# Sequence edits in a minibinder against a viral CRAL-TRIO protein

The target was a CRAL-TRIO domain-containing protein from an unclassified Prasinovirus, possibly represented here by a single domain.

Target sequence: MAELLRFYPQGKYLYIEFMGDKYIAIQPQTKVESEELLNKIKPIVAQLDAFVESRNLKEIIEVNLKGVPISKLNSKMACEMLDLCMNIRPEKNLLEKIVITNANPIFNMIYKSVQTCVDPKIRKLLSIESNSKFE

The site combined the target's N-terminal strand with neighbouring helices, forming a hydrophobic surface bordered by charged residues.

Starting 66-residue binder: MDEEQKQLPKEFKELMERIGNDPEYPGFRIFIEISKDENGDESLLVSLYITDEFIEHLKSLGRRNQ

Predicted starting complex, target first:
């Protein structure tokens, strides 16, 4: 089994963590595979969105890149990962922000090549937290 | 505020239990972890897994659409 998503409610938010290393391990290689995965996840996410909306909460999506090797990360795969996160959300006004965590410093250059697959309205909500150690 | 914060994890746990027991989602498994700190405050982590059967289903779709 592959752990694709983690959820935890905290404060005024439902945090939704997308496990990038597990997505890469599945490696949907075609649009048909990616669409099938998306279509099967959508009903679950719709119930989460209804839960969040009914309680006047917001969602934070965390795209966790820990364990994703640079050799596996390309623009196609990055677009597919972001597209999966973005397109499973039927009501995007529930989204507070998207945080890309544990990004390798090189990822910022790759991200600039994939920004076009992100809706401009959603791009405002996106931030990248590289492996800088603020701790 | 604290009562609402404690009620939210309970309600979310109940939702995820219903989803995890729903036969409409056979390609997924849901695990719920509850931990307590020294003050007795609970934290909730829910994990959604994709089964090996569903992964093979995706791969078979990819082979047919080469």
């Amino acid at each position: 089994m592959a752990e694709l998503l983690r959820f935890y409610p905290q404060g005024k938010y439902l945090y939704i963590e997308f496990m990038g290393d597990k997505y890469i391990a599945i490696q949907p290689q075609t649009k048909v595979e990616s669409e099938e995965l998306l279509n099967k996840i959508k009903p679950i996410v719709a119930q989460l969105d209804a839960f969040v909306e009914s309680r006047n909460l917001k969602e934070i999506i965390e795209v966790n890149l820990k364990g994703v090797p640079i050799s596996k990360l390309n623009s196609k795969m990055a677009c597919e990962m972001l597209d999966l996160c973005m397109n499973i959300r039927p009501e995007k006004n529930l989204l507070e922000k998207i945080v890309i965590t544990n990004a390798n410093p090189i990822f910022n250059m790759i991200y600039k090549s994939v920004q076009t697959c992100v809706d401009p309205k959603i791009r405002k909500l996106l931030s990248i937290e590289s492996n800088s150690k603020f701790e | 505020m604290d009562e609402e914060q404690k009620q939210l994890p309970k309600e979310f746990k109940e939702l995820m239990e219903r989803i995890g027991n729903d036969p409409e989602y056979p390609g997924f498994r849901i695990f719920i972890e509850i931990s307590k700190d020294e003050n007795g405050d609970e934290s909730l982590l829910v994990s959604l897994y994709i089964t090996d059967e569903f992964i093979e289903h995706l791969k078979s779709l990819g082979r047919r659409n080469q």

The binder's second strand paired with the target backbone between A2 and F7. Its first helix lay against target L48 and F51, and its second against target E36 and L37. Every structure and binding outcome described here came from prediction, not measurement.

Each candidate was compared with the parent sequence, the best design available at that point, and its edits were retained only where stated. Edits always refer to binder positions.

## 1. V46F, Y49I

V46F with Y49I was predicted to be deleterious. Binder F46 preserved the backbone pairing and reached target P9, but I49 lost target A2, and binder F31 left target M1. Poorer coverage of the target's N-terminus may have outweighed the gains, although neither edit was tested alone.

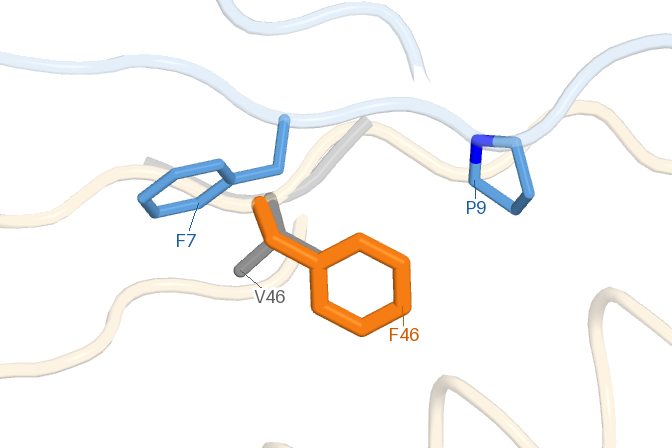
V46F beside target F7 and P9, with the old side chain gray, the new one orange and target residues blue. Throughout, dashed lines are the polar contacts of just the one model drawn; the text goes by what most predictions agree on, which may be fewer bonds.

## 2. L8F, I50F

Predicted affinity was essentially unchanged by L8F and I50F. Binder F8 added target Y13 and L14, while F50 added target L37, K40 and I41. However, binder I19 and Y25 lost target I44, and binder F28 lost target I41, suggesting that packing was redistributed without net benefit.

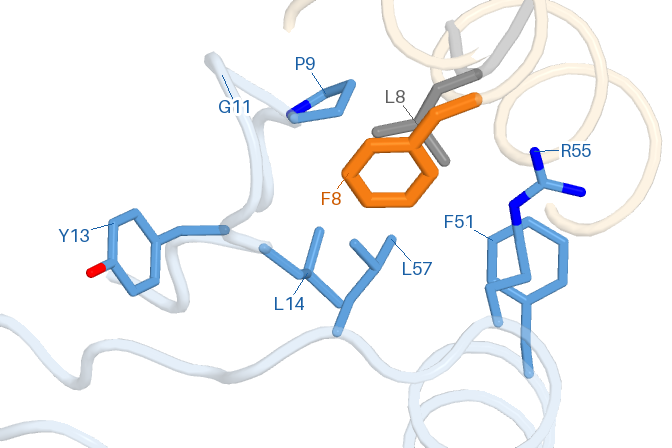
L8F among target residues including P9, Y13, L14 and F51.

## 3. L15F, G27D, I50L

The candidate carrying L15F, G27D and I50L was superior by the score and became the parent sequence. The ring at binder position 15 extended contact from target F51 to Q47 and L48. Binder D27 formed a salt bridge with target K40, where glycine had offered no stable contact. Binder L50 kept target L4 and added I26 and L37. Both fuller hydrophobic packing and charge pairing plausibly helped, but their contributions could not be separated.

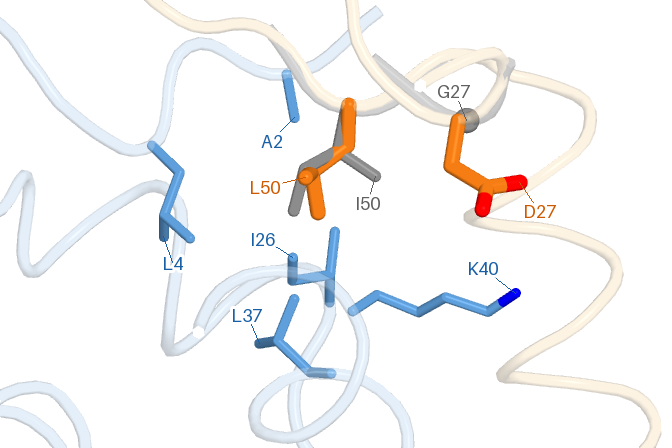
I50L and G27D with target A2, L4, I26, L37 and K40.

## 4. L8E, L48M

Together, L8E and L48M were predicted to be neutral. Binder E8 gave up target P9 and F51 and only grazed L57, whereas the flexible M48 gained target L5 and F7. The effects may have cancelled, or both may have been small.

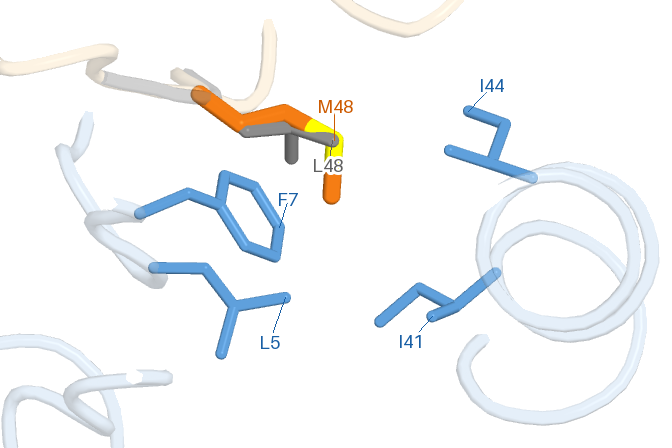
L48M near target L5, F7, I41 and I44.

## 5. F15W, L48I, H57F

With F15W, L48I and H57F, predicted affinity decreased sharply. Binder W15 hydrogen-bonded to the target Q47 backbone but exchanged target L48 for A50, perhaps because the larger ring fitted differently. Binder F57 could not reproduce histidine's hydrogen bond to target E36, and the bond from binder Y25 to target Q47 also disappeared. Binder I48 maintained strand pairing and added target F7.

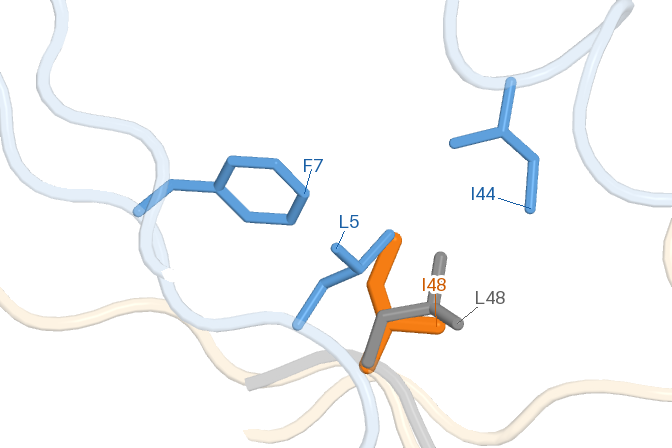
L48I with target L5, F7 and I44.

## 6. F31L, L50F

F31L plus L50F gave a candidate inferior by the score. Binder L31 no longer reached target M1. Binder F50 traded target I26 for K40 and I41, both of which binder F28 lost. As in candidate 2, a ring at position 50 appeared to compete with F28 for the same surface.

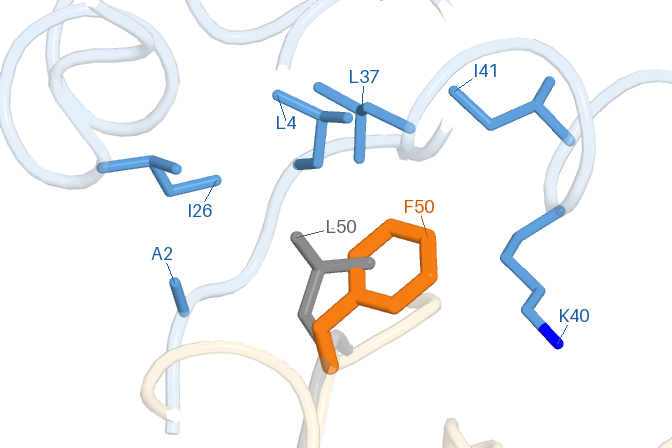
L50F among target L4, I26, L37, K40 and I41.

## 7. I19V, F31D, F54W

The combination of I19V, F31D and F54W was predicted to be deleterious. The shorter binder V19 lost target Q47 and scarcely reached I44, while binder D31 abandoned target M1. Binder W54 met the same residues as phenylalanine, and nearby H57 lost target E36. The added bulk apparently did not compensate for packing lost elsewhere.

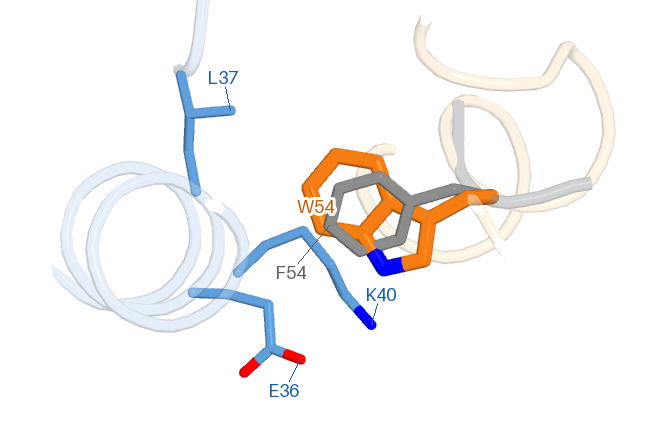
F54W against target E36, L37 and K40.

## 8. F15I, L58A

Predicted affinity decreased with F15I and L58A. Binder I15 retained only target F51, as the original leucine had. Binder A58 lost target E36, as did the adjacent H57. These smaller side chains probably left both binder helices less well seated.

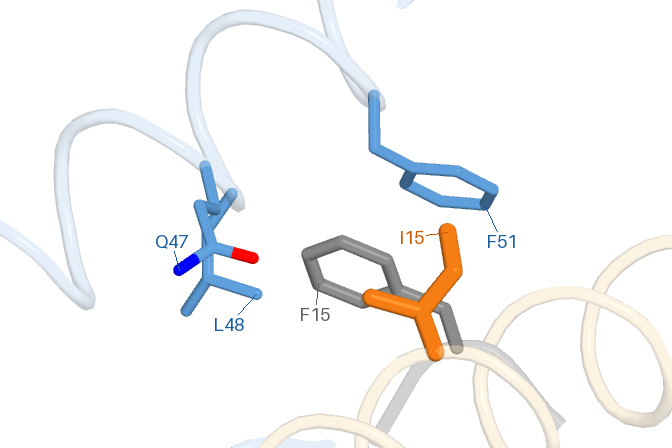
F15I beside target Q47, L48 and F51.

## 9. F12L, I19T, L50F

F12L, I19T and L50F were jointly predicted to be strongly deleterious. Binder L12 kept target P9 and F51 but lost F7, L14 and L48. Binder T19 hydrogen-bonded to target Q47 yet no longer covered I44, and binder F50 again took over target K40 and I41 from F28. The size of the decline may reflect hydrophobic losses accumulating across the site.

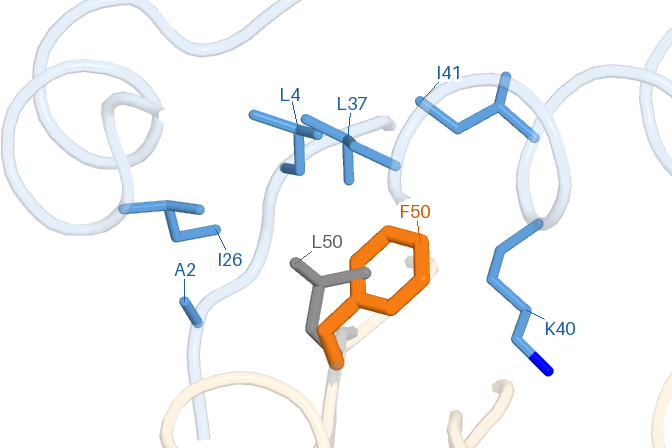
L50F with target A2, L4, I26, L37, K40 and I41.

## 10. F12L, K59E, L61N

The candidate with F12L, K59E and L61N was inferior by the score. Binder L12 again lost target F7, L14 and L48. Position 59 remained marginal, while binder N61 replaced packing against target E36 with a hydrogen bond. The recurring loss suggested that leucine was too small for the patch around position 12, although F12L was never isolated.

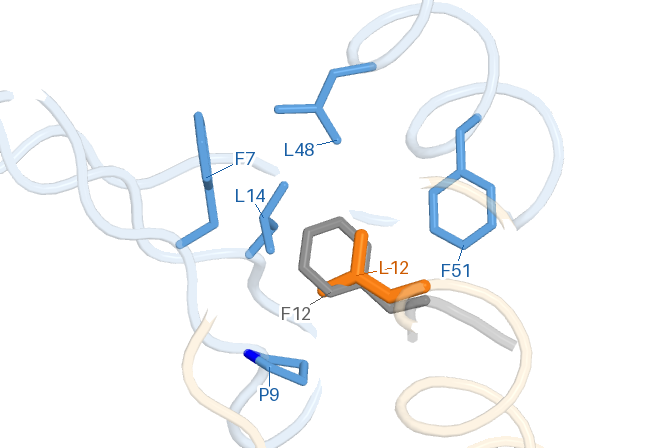
F12L facing target F7, P9, L14, L48 and F51.

## 11. M1F, F28L, L45I

Introducing M1F, F28L and L45I decreased predicted affinity. Binder position 1 had no persistent contact before or after. Binder L28 lost target I41, and binder I45 lost target Y8, so reduced packing by the strands was the likelier cause.

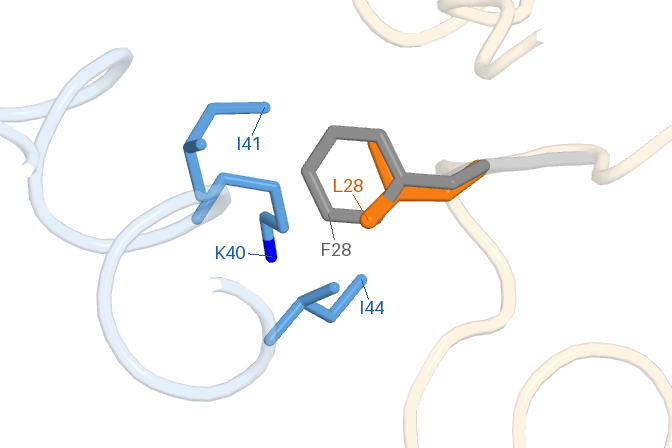
F28L near target K40, I41 and I44.

## 12. E11W, F28W, L58N

E11W, F28W and L58N produced a candidate far inferior by the score. Binder W11 gave up the salt bridge to target R55 and reached target F7, which binder F12 lost. Binder L8 also left target F51 and L57, suggesting a disturbed first helix. Binder W28 kept its predecessor's partners, and N58 shifted contact from target E36 to E33, but either could have contributed.

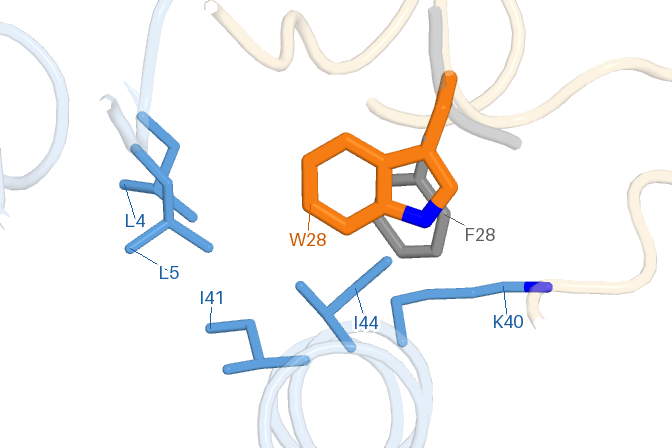
F28W among target L4, L5, K40, I41 and I44.

## 13. Y25S, H57K, Q66N

The set Y25S, H57K and Q66N was predicted to be deleterious. Binder S25 lost both tyrosine's contact with target P43 and I44 and its hydrogen bond to Q47. Despite a complementary charge, binder K57 only brushed target E36, and binder N66 lost the hydrogen bond to target Q29. Polarity alone seemed insufficient without suitable reach and geometry.

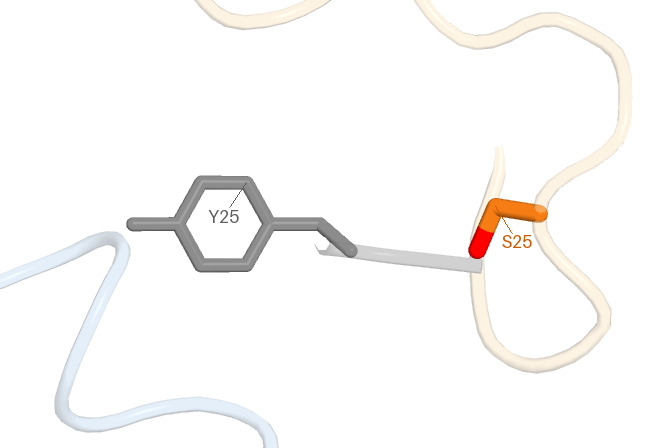
Y25S with the old binder overlaid on the new pose and no target residue near enough to draw.

## 14. P9I, E11D

P9I with E11D was predicted to be beneficial, and this candidate became the parent sequence. Binder D11 kept target F51 and the R55 salt bridge while also packing against that arginine. Binder I9 lost contact with target P9, but binder Q5 gained hydrogen bonds to the backbone of target P9 and G11. Removing a helical proline may have let the first helix settle differently, although the shorter acid could also have been responsible.

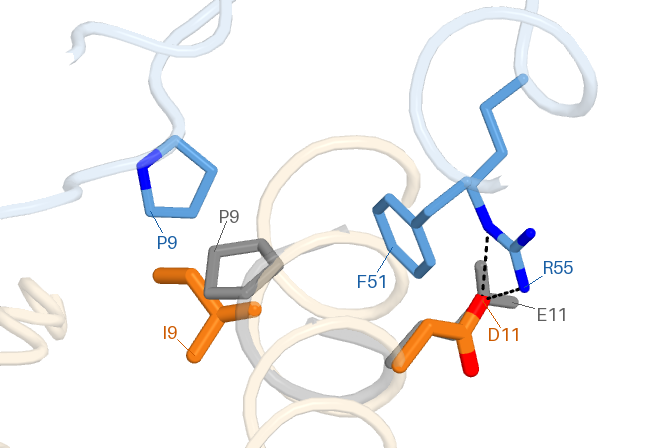
E11D and P9I with target P9, F51 and R55.

## 15. Q5E, R29K, G62A

Q5E, R29K and G62A left predicted affinity about the same. Binder E5 lost glutamine's hydrogen bonds to the target backbone, and binder K29 preserved contact with target M1. Binder A62 rested against target E33 and binder L48 gained target F7, possibly offsetting the loss.

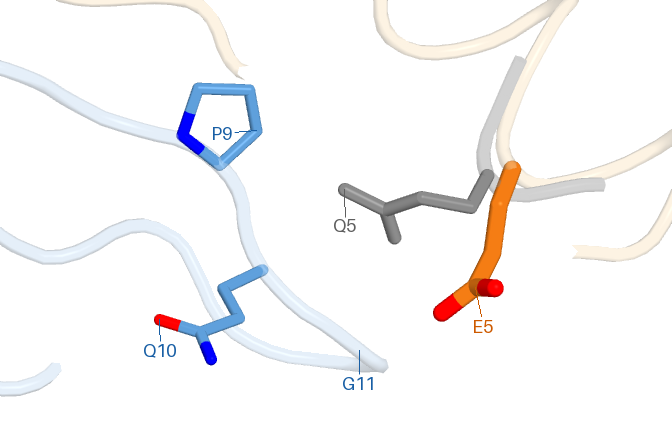
Q5E near target P9, Q10 and G11.

## 16. E24R, I55L, H57E

The candidate bearing E24R, I55L and H57E was comparable to the parent sequence by the score. Binder R24 merely skimmed target Q47. Binder L55 sat more firmly against target M1, A2 and I26, whereas E57 replaced a hydrogen bond to target E36 with a nearby like charge. Better packing may have balanced the repulsion.

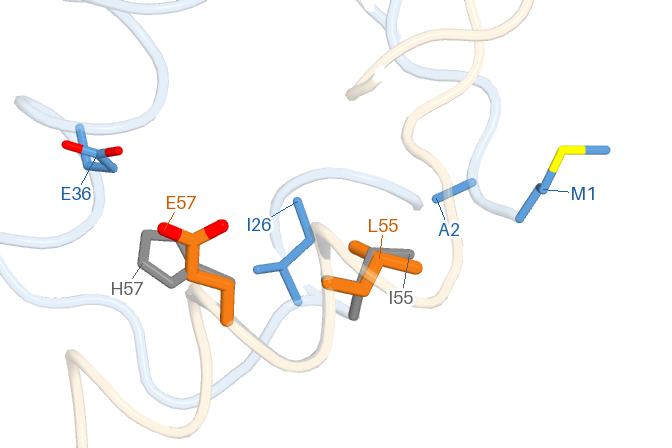
I55L and H57E beside target M1, A2, I26 and E36.

## 17. Q5E, R29K

Without G62A, the pair Q5E and R29K was also predicted to be neutral. Binder E5 bonded to the backbone of target G11 but not P9, and binder K29 still met target M1. The model thus seemed tolerant of changes to glutamine's hydrogen bonds, and comparison with candidate 15 suggested little effect from G62A.

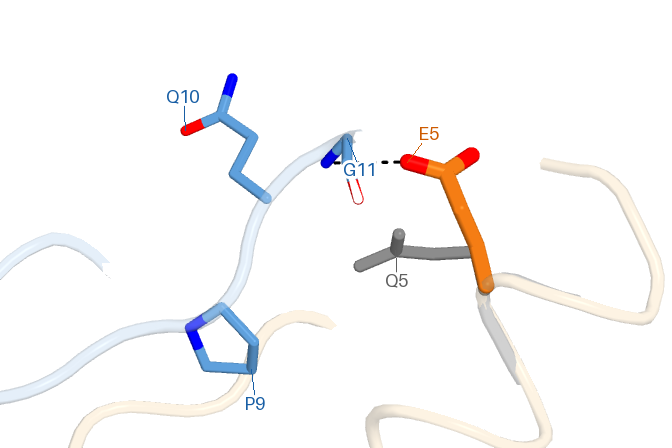
Q5E alongside target P9, Q10 and G11.

## Final design and interface preferences

Candidate 14 was the best overall. It carried P9I, E11D, L15F, G27D and I50L and was far superior to the starting design by the score, with a confidently predicted interface.

Final sequence: MDEEQKQLIKDFKEFMERIGNDPEYPDFRIFIEISKDENGDESLLVSLYLTDEFIEHLKSLGRRNQ

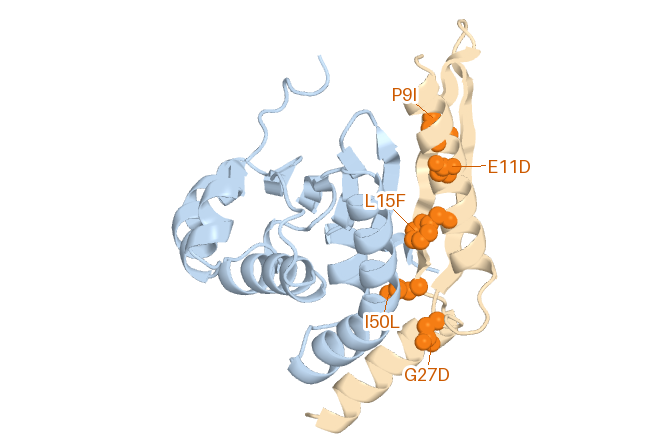
The final complex, with the target pale blue, the binder pale orange and side chains that differ from the start as orange spheres.

Because edits came in groups, preferences at single positions remain inferences. The predictions favored a binder whose positions 46, 48 and 50 paired with the target's N-terminal strand, flanked by well-fitted hydrophobic side chains. These were phenylalanines at 12 and 15 around target L48 and F51, binder I19, Y25 and F28 over target I44, and leucine at 50 between target L4, I26 and L37. At the margins, they favored aspartates at 11 and 27 opposite target R55 and K40, with binder F31 beside target M1 and binder H57 and L58 beside target E36.

Candidates with edits at binder positions 5, 8, 29 and 62 were tolerated. The predictions argued against combinations that shrank binder residues 12, 15, 19, 25, 28, 31 or 58, introduced tryptophan at 11, 15, 28 or 54, or replaced L50 with a phenylalanine that took over surface already covered by F28.